Target, a DUF2147 domain-containing protein from Gilvibacter: MKRRSLLFTVLFLLTHVVLTAQNSGKGPDAVLGRYWTPTKNAKIEIYKEGAKYYGKTVWTERSGVDTLNPDPKKRNQSLLGLVFLTDFTYDDGKYVDGQIYDPQNGNIYSCKMWLEPDGDLKARGYIGISLFGRTEVFEKIEE

Starting antibody Fv (each chain numbered sequentially, with heavy residues prefixed H:, light L: and target residues unprefixed): VH: QVQLVQSGAEVKKPGASVKVSCKAFGYYFFSVYIHWVRQAPGQGLEWVGWIILGSGEINYAQKFQGRVTMTRDTSISTAYMELSRLRSDDTAVYYCAREGFVELPLGIWGQGTMVTVSS VL: DIQMTQSPSSVSASVGDRVTIACRASESIIIFLNWYQQRPGKAPQLLIYAASNLQSGVPSRFSGSGSGTDFTLTINSLQPEDFATYYCQQGFSGRRTFGGGTKLEIK

In silico complex, binder last:
Amino acid sequence: MKRRSLLFTVLFLLTHVVLTAQNSGKGPDAVLGRYWTPTKNAKIEIYKEGAKYYGKTVWTERSGVDTLNPDPKKRNQSLLGLVFLTDFTYDDGKYVDGQIYDPQNGNIYSCKMWLEPDGDLKARGYIGISLFGRTEVFEKIEE
Amino acid sequence: QVQLVQSGAEVKKPGASVKVSCKAFGYYFFSVYIHWVRQAPGQGLEWVGWIILGSGEINYAQKFQGRVTMTRDTSISTAYMELSRLRSDDTAVYYCAREGFVELPLGIWGQGTMVTVSS
Amino acid sequence: DIQMTQSPSSVSASVGDRVTIACRASESIIIFLNWYQQRPGKAPQLLIYAASNLQSGVPSRFSGSGSGTDFTLTINSLQPEDFATYYCQQGFSGRRTFGGGTKLEIK
């Protein structure tokens, strides 16, 4: 009787250790870091504030201002430091319910993002349903 | 506003090549697809291909494979279409048109470039 | 390549008329069908995208419908500025194709 009770205790401890080891490691923060824009004329940084993910420009090839911004008070603000990826929530391997702002036309689109195996970031901007959209590739900057 | 401005009219002899430019004004963070579409006098629209301005990735209509080359210069936001071994039925207005990040297909068009091929 | 067949090739109509233009794809393009208007001597302009969606600034007298292989552009209560050539275009494949055009002329 005492041998069966000891065996149950040891097995329970082994399964507990295995479960805790399985929960360590990768998470939604794999997206954090720097990326090239698709045009390669700017670099962006993905960062986290609270439970949500954001993206801003951190280098631009040329100086420029956000002249088409829907808010007239923001139209003289630099394209450098522009927060254009906003409010993404991690859900089951993707970053969803976010937005992407395009300074080329002043429009805000619904957006979802995900990482590819090579570390590149894909962002799909869309209007209405995601079928009416386009996917952009932000190439990972390694350092 | 985003504008597409094309190079001027060209007159060519059969067997020559022509290179048309399309300057896409504005600062671009996202992929800009520049499409080329031609229209012979009194005829319909014919898609030639597209180039992604940033990456240089191309896609050509099957009819033009082997005769068309699309390139770009990202420093001046300009796309180019070169058509070689010209013949008289290549006489057309050549348009560039923009397809942006989430923008609708071919929503913005250049003014057109007349290419005349005559002996 | 996906072939686009447009009919009729021309239409004569009067101001105030209703006109319907058809476009057929050689294979299903789901809803990836666009309509363009071209006035003489001008570049084409986008009217309708994804079968039924009006481009910004396009009057509500224009409408599009269809899916799969069969699509229709309808113009209700024609206006003088609507006399132009109309083209359909598939955006389903990586290689785009246009219909042959429909010339809309004043009667």

All structures and binding effects here are computed predictions that only experiments could confirm.

## Step 1

Problem: Would H:G100E/L:F32G, in CDR-H3 and CDR-L1, be preferred over the starting design?

Solution: Yes, it is predicted to bind better and becomes the reference. H:Glu100 hydrogen-bonds to target Asn105, replacing the glycine's backbone bond to Arg134, while the deleted light-chain ring only grazed Leu131. L:Arg96 also no longer sits near Arg134, which may ease repulsion. Either swap could be responsible.

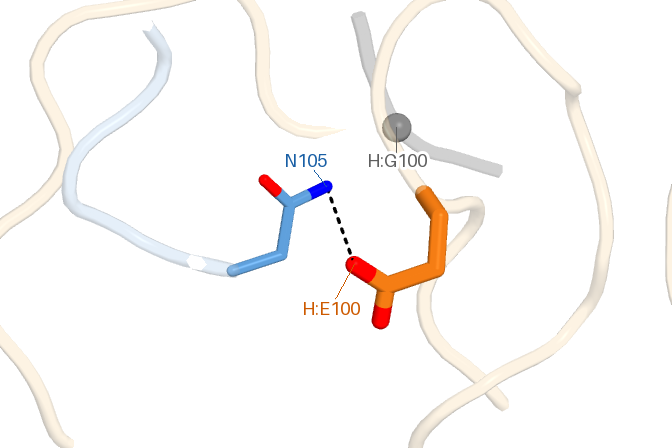
H:G100E beside target Asn105, with the old side chain gray, the new one orange and target residues blue. In every panel, a dashed line is a polar contact in that particular model; the discussion ignores those that don't recur across predictions.

## Step 2

Problem: True or false: H:Y27R/H:E99L/H:E103N/H:L104D, in CDR-H1 and CDR-H3, changes binding very little.

Solution: False; predicted binding deteriorates sharply. In the reference, H:Tyr27 hydrogen-bonds to the target backbone, H:Glu103 bonds to Asn107 and Tyr109, and Arg134 meets both H:Glu99's charge and H:Leu104's nonpolar surface. The variant cannot be placed reliably, so its contacts are unknown.

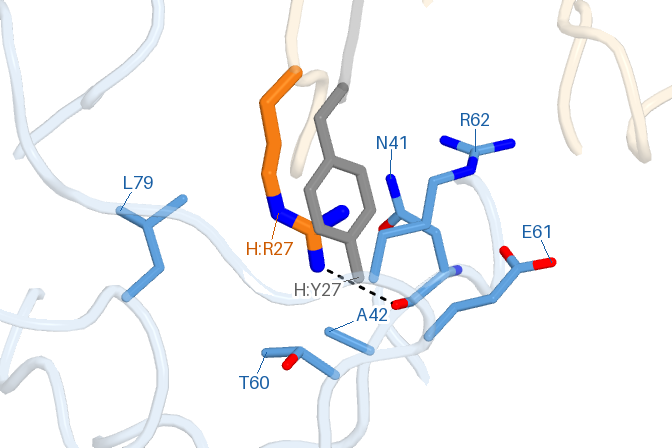
H:Y27R with target Asn41, Glu61, Arg62 and Leu79.

## Step 3

Problem: Would H:Y33R/L:G91E, in CDR-H1 and CDR-L3, outcompete the reference?

Solution: No, it is expected to lose heavily. H:Tyr33 rests against Arg134, whereas arginine hardly reaches it, plausibly because the positive charges repel. Neighbouring CDR-H1 hydrogen bonds to Thr39 and Arg62 also vanish. Neither residue at L:91 holds a contact.

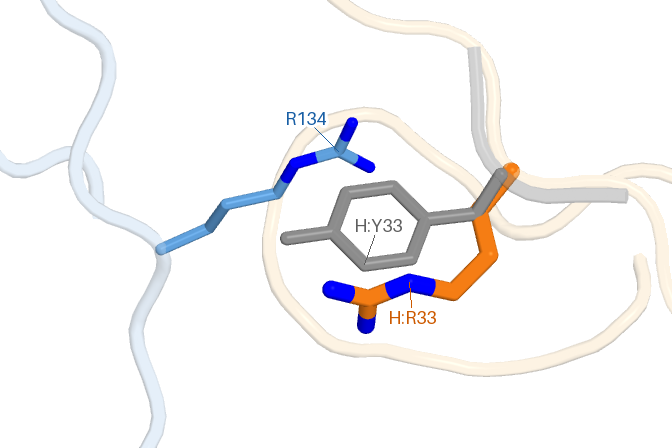
H:Y33R with target Arg134.

## Step 4

Problem: Does H:G54N/H:E103S/H:G107A/L:G91A make the antibody stick better?

Solution: Yes, modelled binding improves, and this becomes the reference. In CDR-H2, H:Asn54 adds a hydrogen bond to the Pro38 backbone and lies against Thr39. In CDR-H3, H:Ser103 gives up glutamate's bonds to Asn107 and Tyr109, so these appear dispensable. L:Ala91 brushes Phe132, and H:Ala107 stays clear of the target. No single swap can be credited.

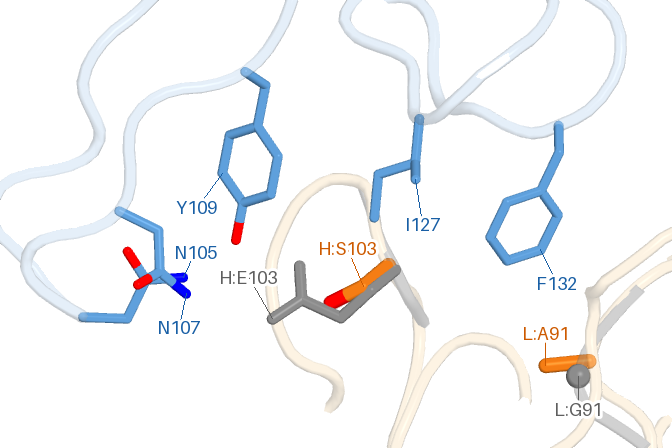
H:E103S/L:G91A with target Asn107, Tyr109, Ile127 and Phe132.

## Step 5

Problem: Is the CDR-H3 variant H:E99K/H:F101V a poorer binder than the reference?

Solution: Yes, it is predicted to be much poorer. Lysine turns the salt bridge with Arg134 into a meeting of like charges. Valine, smaller than phenylalanine, loses Ile100 and Tyr109. Both changes plausibly hurt.

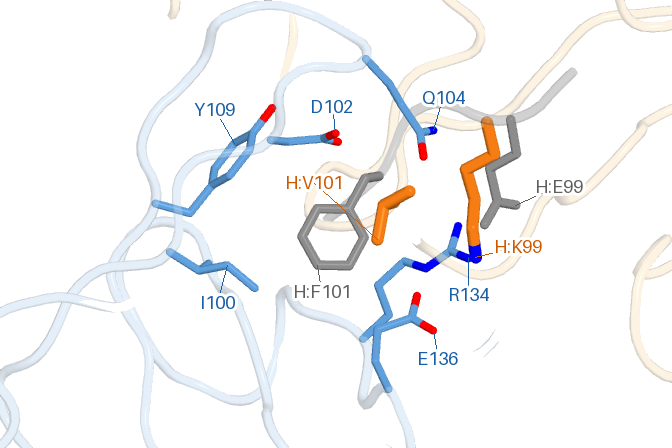
H:E99K/H:F101V with target Ile100, Tyr109 and Arg134.

## Step 6

Problem: How should H:I52V/H:I58T/H:A107G/L:I30G rank against the reference?

Solution: Below it in computed binding. In CDR-L1, glycine removes L:Ile30's hydrophobic contact with Leu131. The three heavy-chain positions have no lasting contacts before or after, but may support loop shape, since H:Asn54 loses its packing against Thr39.

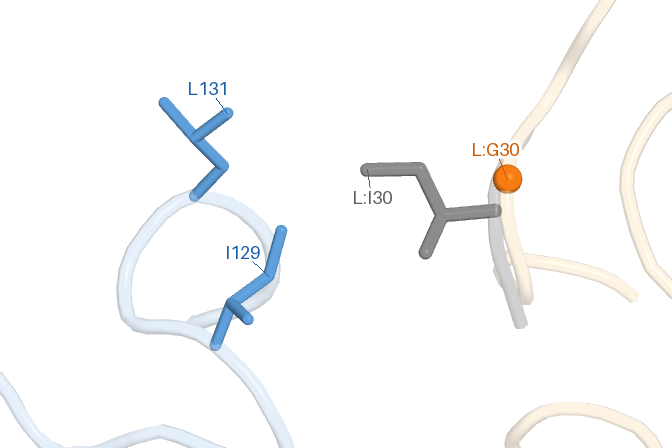
L:I30G with target Ile129 and Leu131.

## Step 7

Problem: Would H:Y28K/H:V32I/H:F101W/H:V102I, in CDR-H1 and CDR-H3, be preferred over the reference?

Solution: No, the reference is predicted to bind far better. H:Lys28 keeps the backbone bonds but loses tyrosine's contact with Gln104, and nearby residues shed contacts too. H:Trp101 gains a hydrogen bond to Glu136 but leaves Asp102. H:Ile102 keeps valine's partners, and H:32 remains marginal. These shifts do not clearly explain so large a drop.

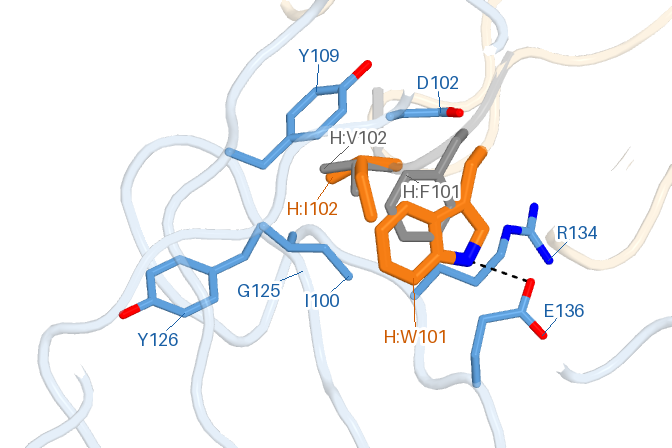
H:F101W/H:V102I with target Asp102, Tyr109, Arg134 and Glu136.

## Step 8

Problem: True or false: H:L104G/L:G32Q, in CDR-H3 and CDR-L1, changes binding very little.

Solution: False; modelled binding deteriorates. Glycine loses H:Leu104's glancing contacts with Phe132, Gly133 and Arg134, and may loosen the loop. L:Gln32 meets Phe132 more fully than glycine does, without rescuing the pair.

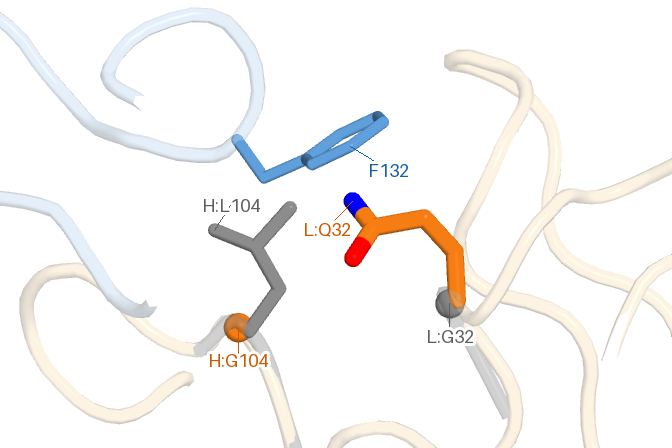
H:L104G/L:G32Q with target Phe132, the old binder overlaid on the new pose.

## Step 9

Problem: Would H:P105A, in CDR-H3, outcompete the reference?

Solution: Yes, it is predicted to, and it becomes the reference. Neither residue steadily touches the target, but L:Ala50 now reaches Ile127, and H:Glu100 is no longer close to the like-charged Asp102. Removing proline's backbone constraint may let the loop settle more favorably.

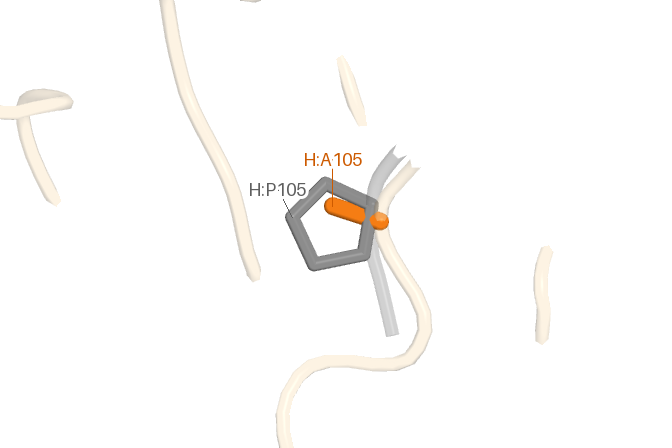
H:P105A, with no target residue near enough to draw.

## Step 10

Problem: Does H:Y33F, in CDR-H1, make the antibody stick better?

Solution: No, predicted binding stays roughly where it is, and tyrosine is retained. Both rings lie against Arg134, suggesting that the hydroxyl adds little.

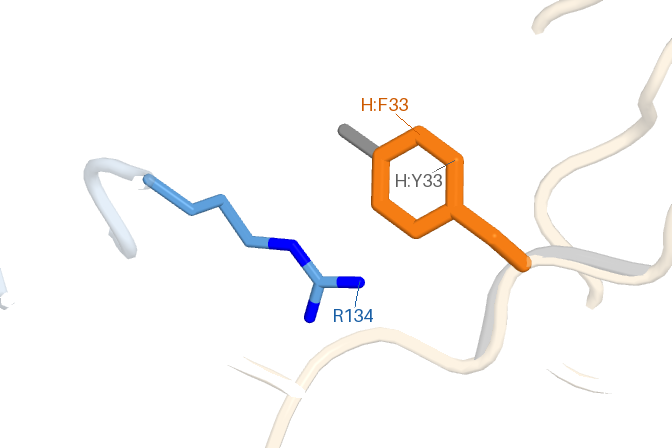
H:Y33F with target Arg134.

## Step 11

Problem: Is the CDR-H1 variant H:F29L/H:F30N a poorer binder than the reference?

Solution: Yes, it is computed to be poorer. H:Phe29 nestles among Thr37, Ala42, Thr57, Leu79 and Pro103, of which leucine keeps only Pro103. Polar H:Asn30 keeps Glu136 but loses Asp102 and the hydrophobic Phe84, Ile100 and Phe138. The smaller side chains probably underfill both sites.

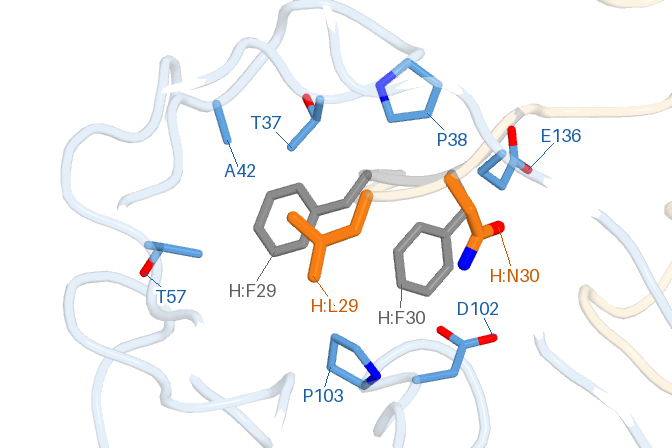
H:F29L/H:F30N with target Thr37, Ala42, Pro103 and Glu136.

## Step 12

Problem: How should H:G26S/H:L104F, in CDR-H1 and CDR-H3, rank against the reference?

Solution: Below it in predicted binding. Serine loses H:Gly26's backbone hydrogen bond to Arg62, perhaps because that geometry suits glycine. H:Phe104 extends leucine's Arg134 contact to Phe132 and Gly133, but Arg134 loses its bond to H:Ser31 and has the positive L:Arg96 nearby again.

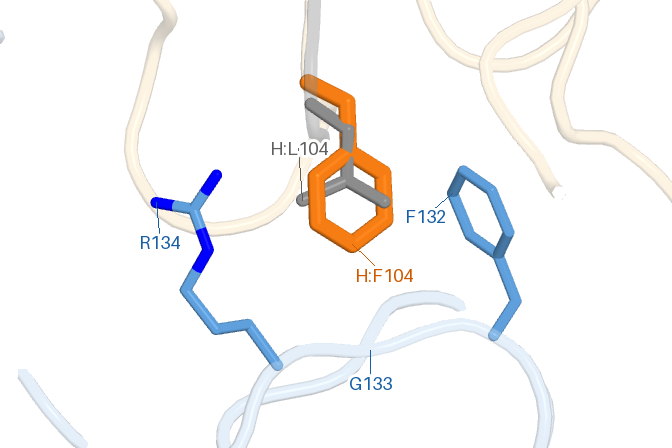
H:L104F with target Phe132, Gly133 and Arg134.

## Step 13

Problem: Would the CDR-H3 variant H:V102P/H:L104R be preferred over the reference?

Solution: No; neither is predicted to bind better, so the reference stays. Proline, compact and nonpolar like valine, keeps Tyr109, Gly125, Tyr126 and Ile127 and adds Gly133. H:Arg104 only skims Arg134, where leucine sits against it. The swaps may be neutral or may offset each other.

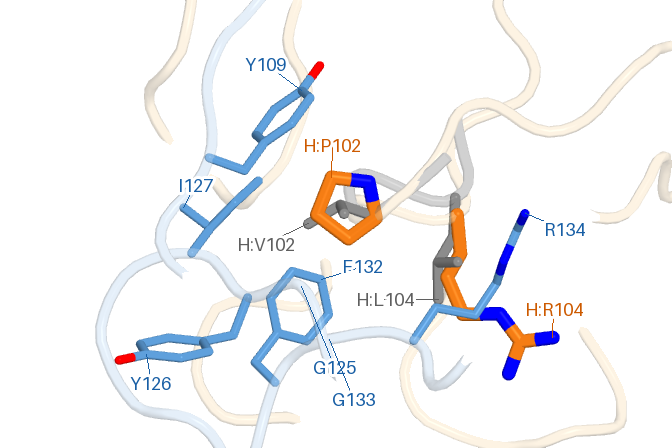
H:V102P/H:L104R with target Tyr109, Ile127, Gly133 and Arg134.

## Step 14

Problem: True or false: H:Y27T/H:Y33W/H:E100Y/H:V102Y, in CDR-H1 and CDR-H3, changes binding very little.

Solution: False; computed binding falls steeply. Short H:Thr27 loses tyrosine's packing and its bonds to the Asn41 and Glu61 backbones. H:Tyr100 touches Asn105 without the hydrogen bond, while H:Trp33 keeps Arg134. H:Tyr102 shifts from Tyr126 and Ile127 toward Ile100 and Glu136, suggesting it is too bulky for valine's site.

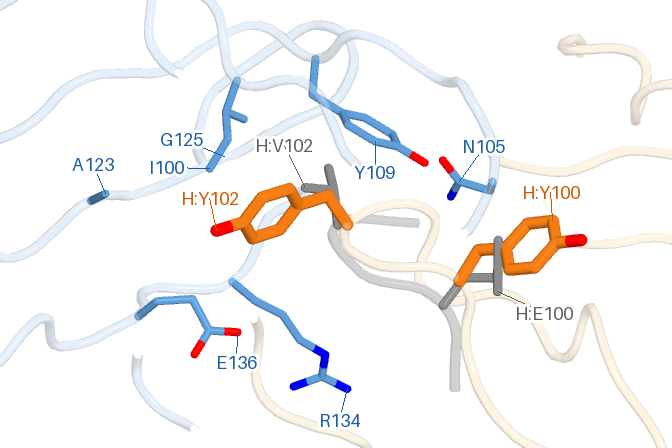
H:E100Y/H:V102Y with target Ile100, Asn105, Tyr109 and Glu136.

## Step 15

Problem: Would H:N54G/H:E100N, in CDR-H2 and CDR-H3, outcompete the reference?

Solution: Plausibly not; they are predicted to be evenly matched, and the reference stays. Glycine gives up H:Asn54's contacts with Pro38 and Thr39, and H:Asn100 touches Asn105 without glutamate's hydrogen bond. Neither polar interaction seems essential, although both arrive in improved variants.

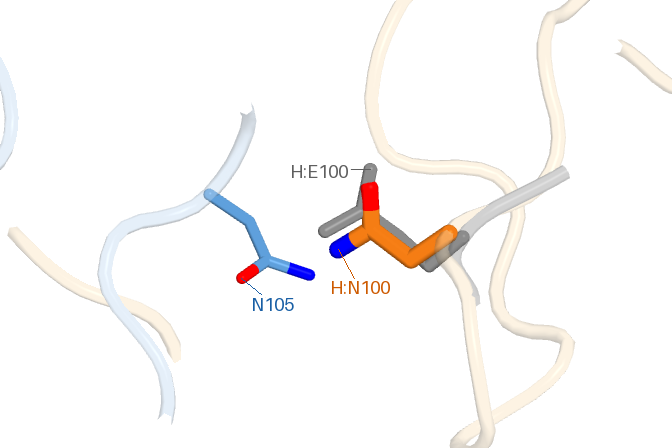
H:E100N with target Asn105.

## Step 16

Problem: Does H:G26W/H:N54Q/H:E100G/H:L104Y, spanning all three heavy-chain CDRs, make the antibody stick better?

Solution: No, modelled binding becomes much worse. H:Trp26 spreads over Arg62 and Leu79, and H:Tyr104 bonds to the Gly133 backbone. However, hydrogen bonds from H:26 to Arg62, H:54 to Pro38 and H:100 to Asn105 disappear, and H:Tyr27 loses its packing against Asn41 and Thr60. The bulky tryptophan may displace its neighbour.

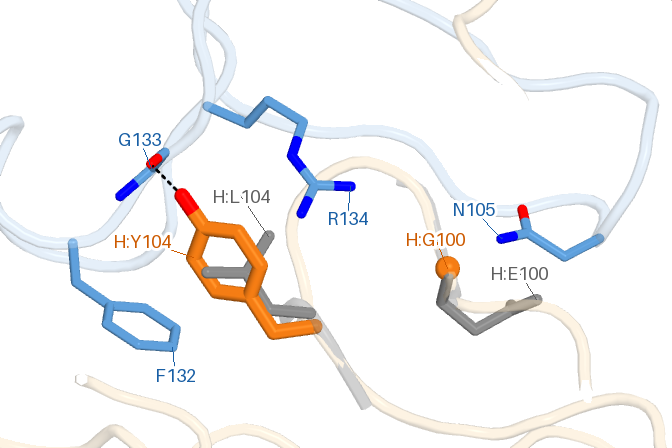
H:E100G/H:L104Y with target Asn105, Phe132, Gly133 and Arg134.

## Step 17

Problem: Is H:E99S/L:I31V, in CDR-H3 and CDR-L1, a poorer binder than the reference?

Solution: Yes, it is predicted to be far poorer. H:Glu99's salt bridge to Arg134 goes, as does L:Ile31's packing against Ile127 and Phe132. The antibody sits differently, with serine bonding to Gln104 and valine meeting Val65. One or both original residues probably help fix its orientation.

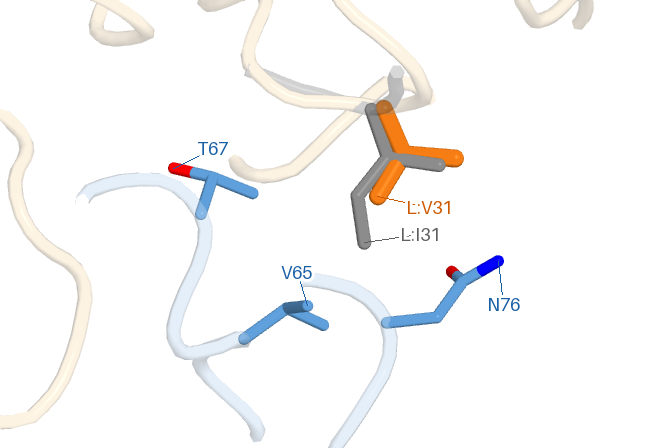
L:I31V with target Val65, Thr67 and Asn76, the old binder overlaid on the new pose.

## What the predictions favor

The best design comes from step 9 and is predicted to bind far better than the start. It carries H:G54N/H:G100E/H:E103S/H:P105A/H:G107A/L:F32G/L:G91A.

Its sequence: VH: QVQLVQSGAEVKKPGASVKVSCKAFGYYFFSVYIHWVRQAPGQGLEWVGWIILNSGEINYAQKFQGRVTMTRDTSISTAYMELSRLRSDDTAVYYCAREEFVSLALAIWGQGTMVTVSS VL: DIQMTQSPSSVSASVGDRVTIACRASESIIIGLNWYQQRPGKAPQLLIYAASNLQSGVPSRFSGSGSGTDFTLTINSLQPEDFATYYCQQAFSGRRTFGGGTKLEIK

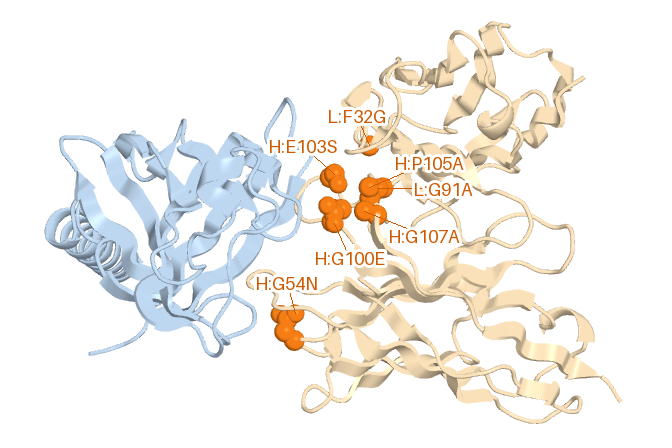
The final complex, with the target pale blue, the binder pale orange and side chains that differ from the start as orange spheres.

In CDR-H1, the predictions favor glycine at H:26 followed by aromatic residues: H:Tyr27 bonding to the target backbone, H:Tyr28 against Gln104, and H:Phe29 and H:Phe30 filling largely nonpolar sites. Around target Arg134, they favor a negative charge at H:99, tyrosine or phenylalanine at H:33, and phenylalanine at H:101.

The hydrophobic stretch from Ile127 to Phe132 appears to suit a compact nonpolar residue at H:102 and isoleucines at L:30 and L:31. Alanine is preferred over proline at H:105, the only gain traced to one swap, while H:54 and H:100 look more tolerant.

The predictions discourage positive charge at H:33 or H:99, shrinking the aromatic anchors, and adding bulk at H:26 or H:102 simply to gain contact. Most swaps come in groups, so these preferences are largely inferences.